Substitutions in a minibinder against a Nocardia nuclear transport factor 2 family protein

The target was a nuclear transport factor 2 family protein from Nocardia, or possibly one domain of it.

Target sequence: MTIDDIVYVWICARLDADGGPVVDLFQSDPWEGDDGDGIVGRTIESWWESLSFDGITPAEPGALVDITAVDDLLRVCGYQRLNDWITRTGRSGQTVHSADGQIRIEDIR

Starting binder sequence: PIKRERYRRDDPSIIYAFVYRFVKALLGMPPSPEVAIVLRAMLKALDELEKKNPDNTPFQARVDELEFEVEDFLELINQ

Here is the predicted structure of the unmutated complex.
């Protein structure tokens, strides 16, 4: 247990981006709150990677892609989401879905 | 199919790295009108950096996240 290397990531999904859905992952340094509170903050370090859904187009421009598709994408790529999606509207009007995540180094493909 | 992008160039500017650390330090301070003035100036600076990088979606995403933290902090001052 003490030697397993974990990379923590901050996950930012924007499903209404002009070029289609995109997921940006940043290496992060999270901290936990008191007992049972889980992760309450993080420092966002360097960009880690970006994932996109090639060939996946909403039925109409601006139509939503289901956030569960993002969970499937993350799982296929080896990531585990650690908490609930938080949905916010950015200053430019785009919808941002964010969560903490992790990947074991041995699962990095 | 899934498109994965790895090994992008470094973050767009050293200015962003400084602003990020500075803002995070301010967010750890007690809310006050003086801190709020500085944070509002930092929001404007982040907007300008974002405008200079219109096609850099990862950069825009990390700027949005920092701005969310700033907006949450400023909301505490307004209460």
């Amino acid at each position: 247990m003490t030697i397993d290397d974990i990379v923590y990531v901050w996950i930012c999904a924007r499903l209404d981006a002009d070029g289609g859905p995109v997921v940006d992952l940043f290496q992060s340094d999270p901290w936990e709150g008191d007992d049972g509170d889980g992760i309450v903050g993080r420092t966002i370090e360097s960009w880690w990677e970006s994932l996109s859904f090639d060939g996946i187009t909403p039925a109409e421009p601006g139509a939503l892609v289901d956030i569960t598709a993002v969970d499937d994408l993350l799982r296929v790529c080896g990531y585990q989401r650690l908490n609930d999606w938080i949905t916010r509207t950015g200053r430019s009007g785009q919808t941002v879905h964010s969560a903490d995540g992790q990947i074991r180094i041995e699962d990095i493909r | 199919p899934i498109k994965r992008e790895r090994y992008r160039r470094d973050d767009p500017s050293i200015i962003y790295a400084f602003v990020y650390r500075f803002v995070k330090a301010l967010l750890g301070m007690p809310p006050s009108p003086e801190v709020a003035i500085v944070l509002r100036a930092m929001l404007k600076a982040l907007d300008e950096l974002e405008k200079k990088n219109p096609d850099n979606t990862p950069f825009q995403a990390r700027v949005d996240e920092l701005e969310f933290e700033v907006e949450d902090f400023l909301e505490l001052i307004n209460q």

Nothing was measured in the laboratory; every structure and every effect on binding was a computational prediction.

Step 1. E5Y/R62A left the starting design a much weaker predicted binder. On the binder's first strand, Tyr5 kept the backbone hydrogen bond to target Ser50 but rested on that serine instead of Trp47. In the third helix, Ala62 still touched target Phe26 but could not make the arginine's hydrogen bond to the Glu45 backbone. Binder Tyr20, Lys24 and Pro58 also lost contacts. Either substitution could have been responsible, and the starting sequence remained the working design.

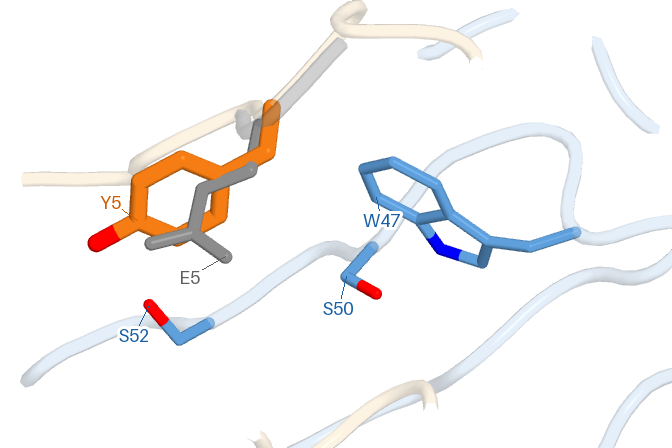
E5Y near target Trp47, Ser50 and Ser52, with the old side chain in gray, the new one in orange and target residues in blue. Only one of the repeated predictions is pictured each time, with dashes for its possible hydrogen bonds; only those that persist from model to model count as bonds in the text.

Step 2. E5I/R8Y, placed in the working design, seemed highly unfavorable to predicted binding. Binder Glu5 and Arg8, the latter in the loop after the strand, had both lain against target Trp47. Their long, flexible side chains may have fitted the indole better than a branched isoleucine and a bulky tyrosine, but the variant could not be placed reliably on the target, so this remained conjecture. The pair was discarded.

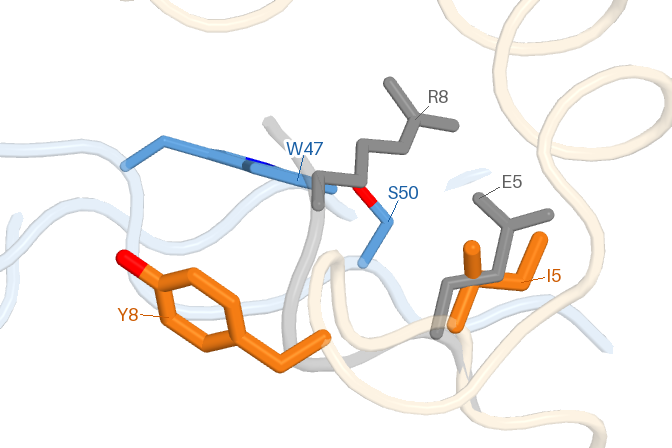
E5I/R8Y beside target Trp47 and Ser50.

Step 3. Under P1V/E5R, computed affinity for the target went down. At the binder's N-terminus, valine reproduced both the backbone hydrogen bond and the packing of proline with target Asp54. Arg5 stayed paired with the backbone of target Ser50 but no longer leaned on Trp47. That loss, together with the reversal of charge, made position 5 the likelier cause, although it was not tested alone. Neither substitution was kept.

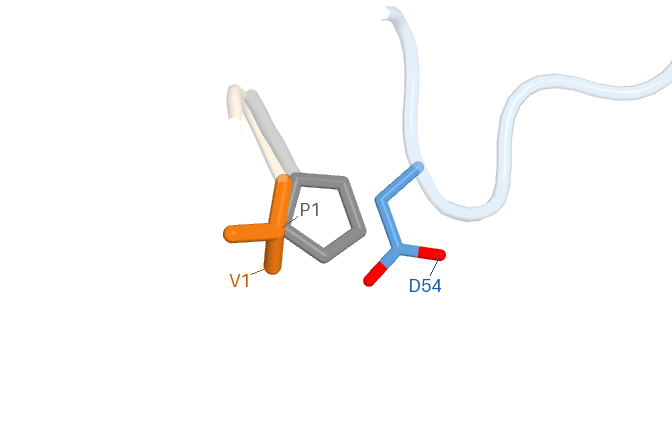
P1V next to target Asp54.

Step 4. Introducing P1S into the binder kept its predicted affinity about the same. Serine gave up the proline ring's packing against target Asp54 while preserving the backbone hydrogen bond. Since strands pair through main-chain atoms, the side chain at this end of the strand apparently mattered little. The working design was unchanged.

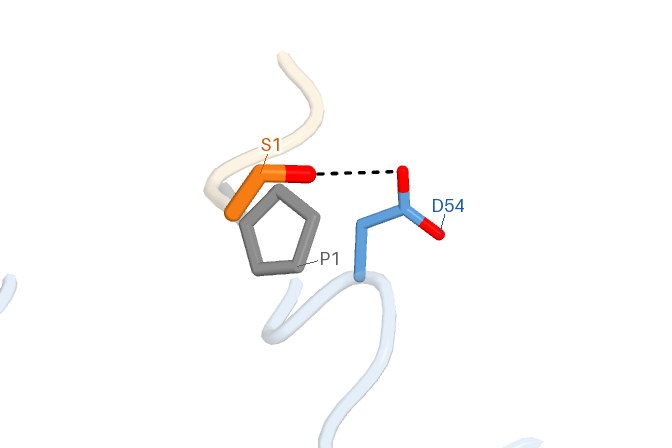
P1S next to target Asp54.

Step 5. For E5K/L66Y, the prediction was greatly reduced binding. Binder Lys5 retained the contacts of glutamate with target Trp47 and Ser50, and position 66, in the third helix, had no consistent contact as either residue. Elsewhere, binder Tyr20 disengaged from target Thr43 and the Ile44 backbone, while new polar contacts formed with target Arg14, Asp24 and Arg91. The contacts gave no clear explanation; the reversed charge or crowding within the binder by tyrosine were both possible. The variant was set aside.

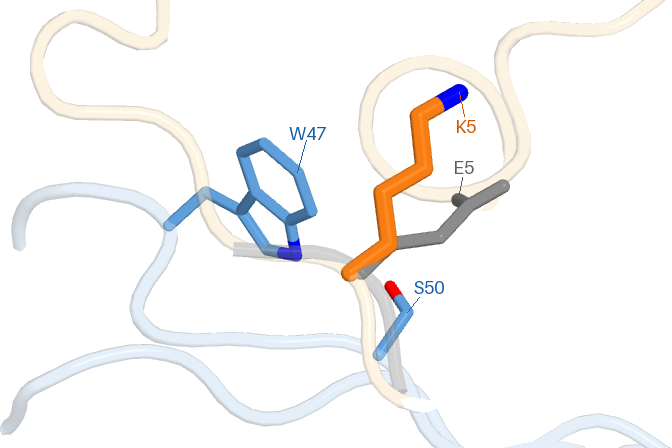
E5K with target Trp47 and Ser50.

Step 6. K24W/D47W/D72Y left a far weaker binder in the prediction. In the binder's first helix, Trp24 exchanged a hydrogen bond to the target Arg42 backbone for packing on Ile44. Binder Trp47, in the second helix, lay against target Arg91 but could not form the aspartate's salt bridge, and Tyr72, in the third, lost the bridge to target Arg88. Binder Glu71 also parted from Arg91. Although binder Glu50 and Glu65 took up these arginines, the result suggested that aromatic bulk was a poor replacement for the original polar groups. None was adopted.

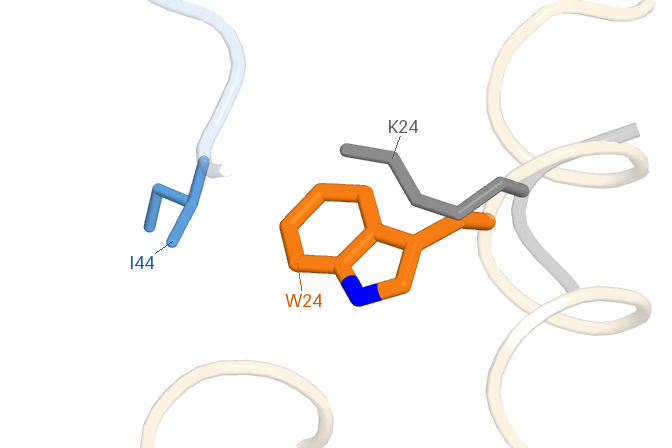
K24W near target Ile44, with the old binder superimposed on the new pose.

Step 7. P1S/Y20K/D55N appeared favorable to predicted binding. Binder Ser1 only grazed target Asp54. In the first helix, Lys20 gave up the tyrosine's contacts with target Thr43 and Ile44, and loop position 55 made no lasting contact before or after. Meanwhile, binder Leu43 and Asp47 settled against target Arg91, and binder Asp10 against target Trp47. Because P1S alone had been neutral, the gain probably involved the other substitutions, perhaps through a small reseating of the binder. This variant became the working design.

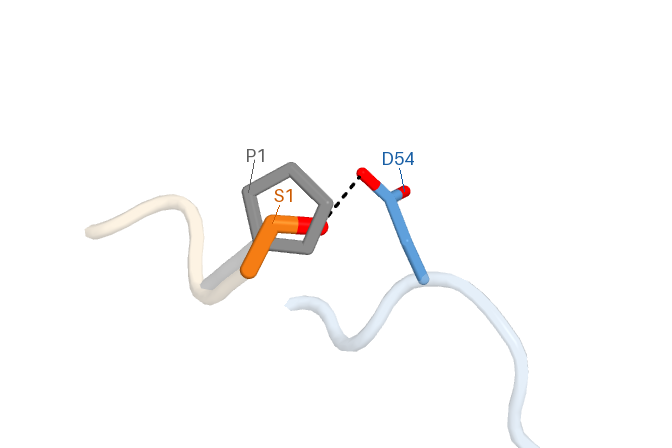
P1S at the end of the binder strand, by target Asp54.

Step 8. Under D10L/R62N, expected affinity fell steeply. Binder Asp10, in the loop after the strand, had touched target Trp47, while binder Arg62 had lain across target Phe26 and reached the Glu45 backbone. No dependable pose emerged for the variant. A short, polar asparagine would plausibly cover a phenyl ring poorly, but its effect could not be separated from that of the leucine. Both were dropped.

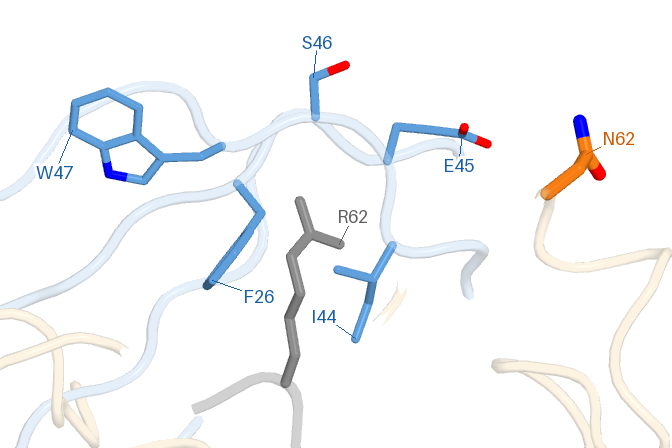
R62N near target Phe26, Glu45 and Trp47, with the variant superimposed on the earlier design's pose.

Step 9. Introducing P58Y sharply lowered the binder's predicted affinity. Binder Pro58, near the start of the third helix, had nestled among target Asp24, Phe26 and Trp47, and with tyrosine the binding mode became uncertain. Proline is compact and well suited both to the first turn of a helix and to contact with aromatic rings, so the tyrosine was probably too large for this recess. Pro58 was retained.

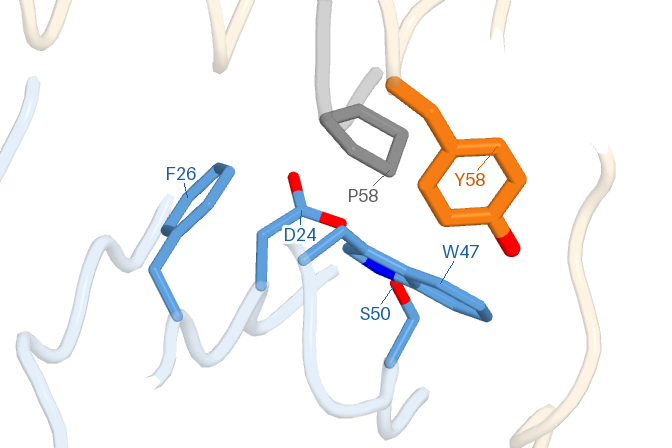
P58Y among target Asp24, Phe26, Trp47 and Ser50.

Step 10. D10N was predicted to do essentially nothing to binding. Replacing the carboxylate with an amide removed the charge from this binder loop residue, and its contact with target Trp47 lapsed. Neither feature seemed to contribute much, and the working design kept Asp10.

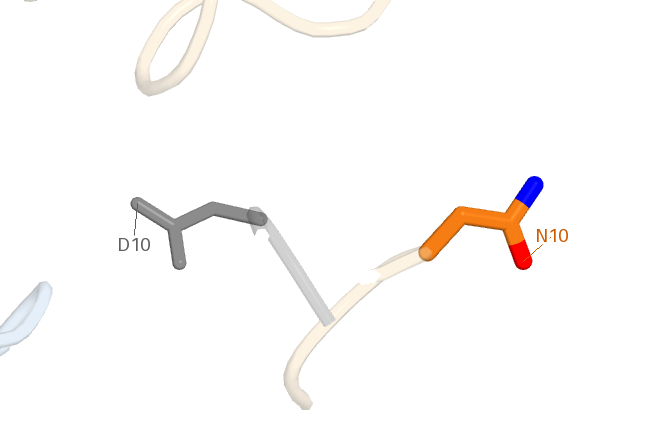
D10N, with the old binder superimposed on the new pose and no target residue close enough to be drawn.

Step 11. Q60N left the design a weaker predicted binder. From the third helix, binder Gln60 had been hydrogen-bonded to target Arg14, whereas asparagine scarcely reached it. The two residues carry the same amide and differ by one methylene group, so the loss most likely reflected insufficient length. Glutamine stayed.

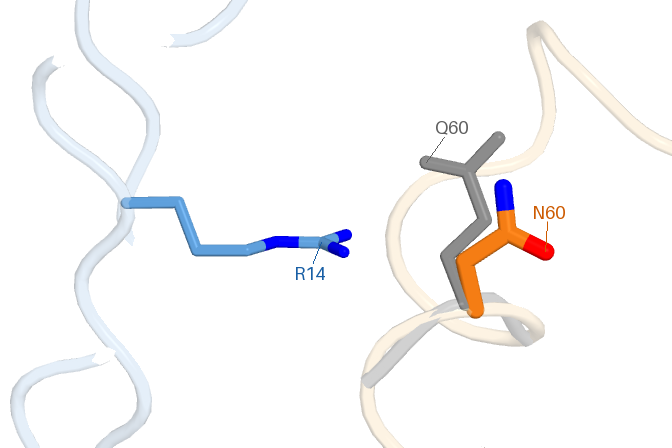
Q60N facing target Arg14.

Step 12. T57S/D64L, placed in the working design, seemed to favor binding in the prediction. At the start of the binder's third helix, Ser57 kept the threonine's packing on target Val22 and hydrogen bond to Asp24, and added hydrogen bonding to Arg14. Binder Leu64 replaced a salt bridge to Arg14 with packing against it. Binder Glu50 gained a hydrogen bond to target Gln94, and binder Ala61 met target Asp24, though binder Glu67 lost its bridge to Arg91. The smaller serine may have let the helix sit closer, and leucine may have suited the arginine's flat surface, but neither was isolated. Both were carried forward.

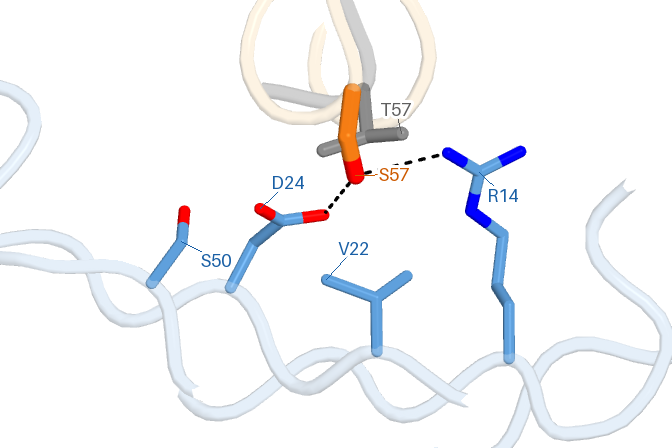
T57S with target Arg14, Val22 and Asp24.

Step 13. Under R62L, computed affinity went up. Binder Leu62 remained on target Phe26 and gave up the hydrogen bond to the Glu45 backbone. Binder Leu64 extended its packing to target Gln94, while binder Asp10 left target Trp47. Nonpolar cover for the phenyl ring thus appeared to be worth more than the arginine's hydrogen bond, perhaps because leucine supplied it without holding a charge near the ring. The substitution entered the working design.

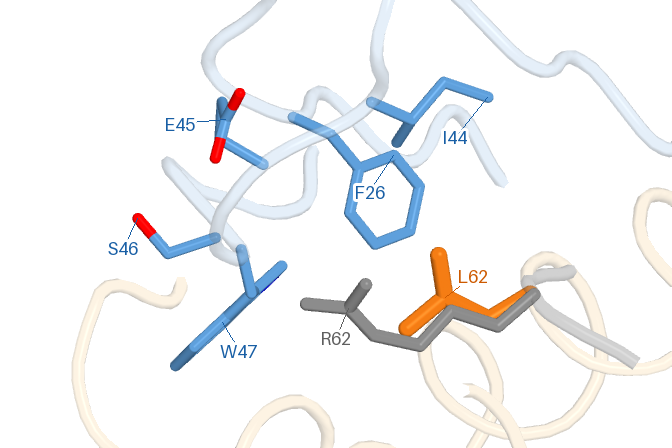
R62L near target Phe26, Ile44 and Glu45.

Step 14. Introducing L43A lowered the predicted affinity for the target. In the binder's second helix, alanine still touched target Arg91, but with far less surface than leucine. Binder Asp47 lost its salt bridge to that arginine, and new polar contacts with target Ser92 and Arg14 did not compensate. Leucine may have helped hold Arg91 in position for its acidic partner, and it was retained.

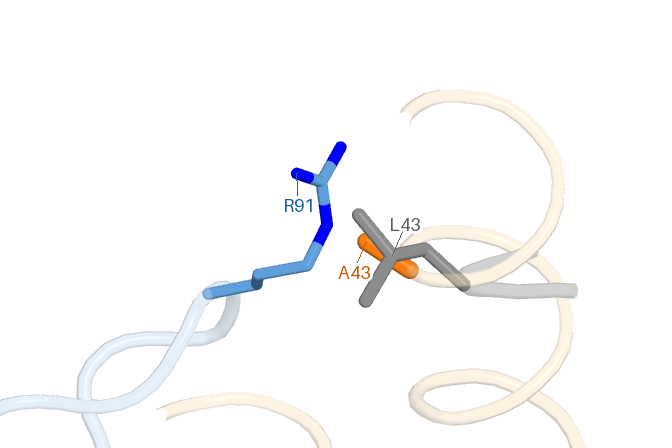
L43A against target Arg91.

Step 15. For L62A, the prediction was reduced binding. Binder Ala62 remained in contact with target Phe26, yet binder Pro58 lost that ring and binder Leu64 slipped off target Arg14. Being nonpolar was evidently not enough: the position seemed to need sufficient bulk to seat the surrounding helix. The working design kept Leu62.

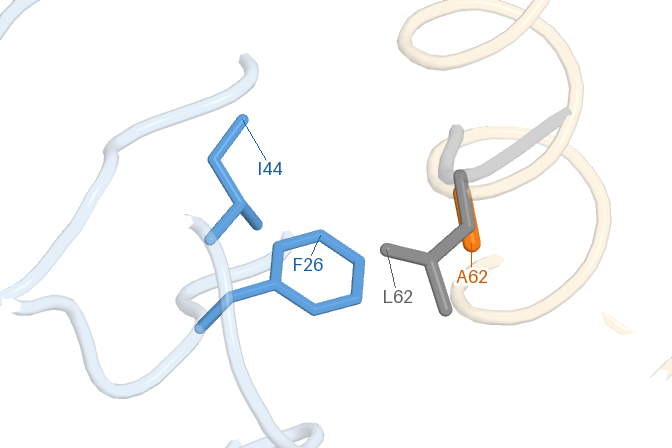
L62A near target Phe26 and Ile44.

Step 16. R4Q/P58K/L62I left a much weaker predicted binder, in a shifted pose. On the binder strand, Gln4 lost the arginine's salt bridge to target Glu49 and its packing on Leu51 and Cys77, and the neighboring strand residues lost their hold on target Leu73, Ser52 and Trp47. Binder Lys58 kept only Trp47 of the proline's partners, while binder Ile62 still met target Phe26. Disturbing the strand and the helix together probably unseated the binder, though no single substitution could be blamed. All were rejected.

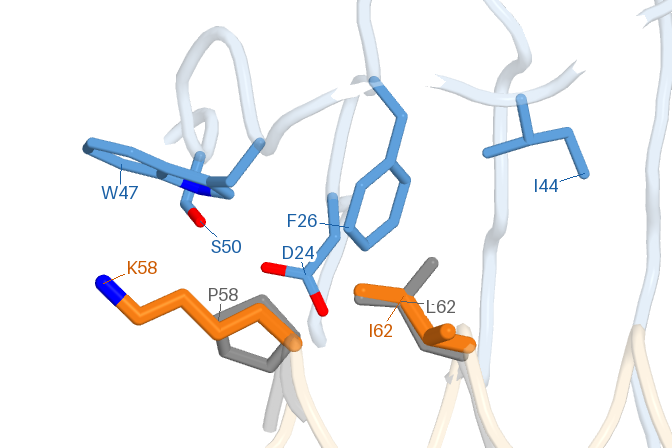
P58K/L62I near target Asp24, Phe26, Ile44 and Trp47.

Step 17. I2L/E71A appeared unfavorable to predicted binding. Binder Ile2 had packed against Leu73, Val76 and Cys77 of a target helix; leucine kept Leu73 but turned toward target Leu51. In the binder's third helix, Ala71 could not form the salt bridge to target Arg91. Binder Asp72 also ceded target Arg88 to binder Glu65, and binder Leu64 lost its packing. The altered hydrophobic fit, the missing charge or both could have accounted for the decline, and the pair was not kept.

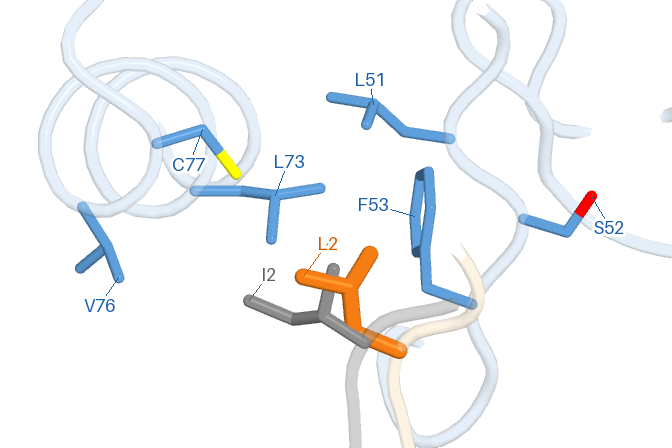
I2L among target Leu51, Leu73, Val76 and Cys77.

Step 18. Under R6V, expected affinity went down. Just beyond the strand, binder Arg6 had formed a salt bridge with target Glu49 and a hydrogen bond to the backbone of target Arg109. Valine preserved only the packing on Glu49, and the distant binder Leu64 lost target Arg14 and Gln94. The site appeared to call for a long, positively charged side chain, and Arg6 stayed.

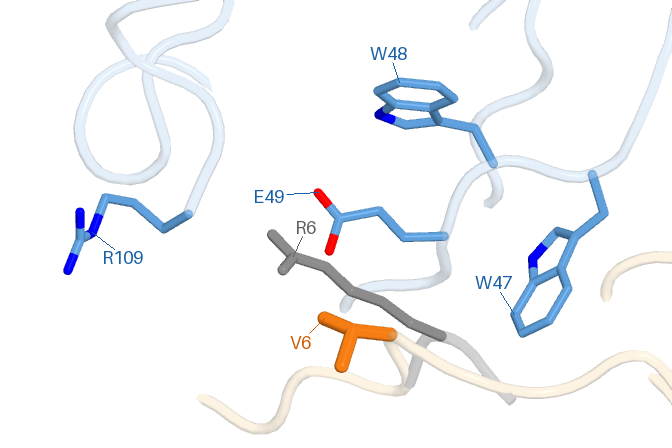
R6V near target Trp47, Glu49 and Arg109.

The best design overall was that of step 13, carrying P1S/Y20K/D55N/T57S/R62L/D64L. It was predicted to bind far better than the starting design, with a confidently modelled interface in which binder Ser1 paired with target Asp54 and binder Lys20 hydrogen-bonded to the target Ile44 backbone.

Final binder sequence: SIKRERYRRDDPSIIYAFVKRFVKALLGMPPSPEVAIVLRAMLKALDELEKKNPNNSPFQALVLELEFEVEDFLELINQ

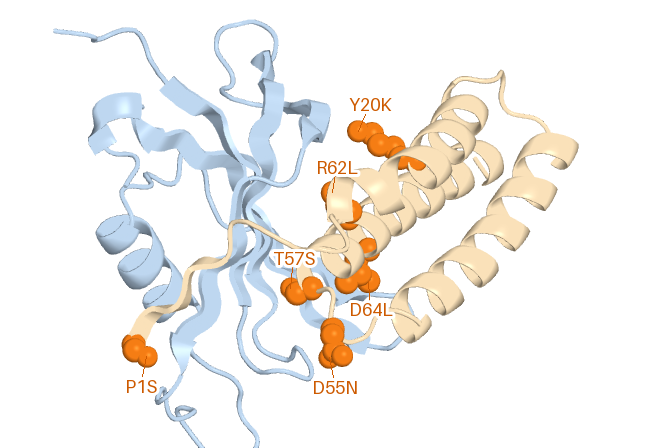
The final complex, with the target in pale blue, the binder in pale orange and side chains that differ from the start as orange spheres.

Taken together, the predictions favored a binder whose N-terminal strand paired with target Ser50, Ser52 and Asp54. Its first side chain could vary, but the best design kept Ile2 against the target's hydrophobic helix, Arg4 and Arg6 at target Glu49, and Glu5 and Arg8 on target Trp47. Every variant that replaced Glu5 fared worse, although always with a second substitution present.

Along the binder's third helix, the predictions favored a compact Pro58 and a full-sized nonpolar Leu62 at target Phe26, and a Gln60 long enough to reach target Arg14, accompanied by Ser57 and Leu64, which were tested only together. Binder Ala61 and Phe68 supplied further packing but were never varied. Target Arg88 and Arg91 were best served by the binder's acidic Asp47, Glu71 and Asp72, with Leu43 supporting Arg91. The changes to avoid, on this computed evidence, were bulk at binder position 58, shortening at positions 43, 60 and 62, loss of the arginine at position 6 and, less certainly, removal of the acids facing the target's arginines.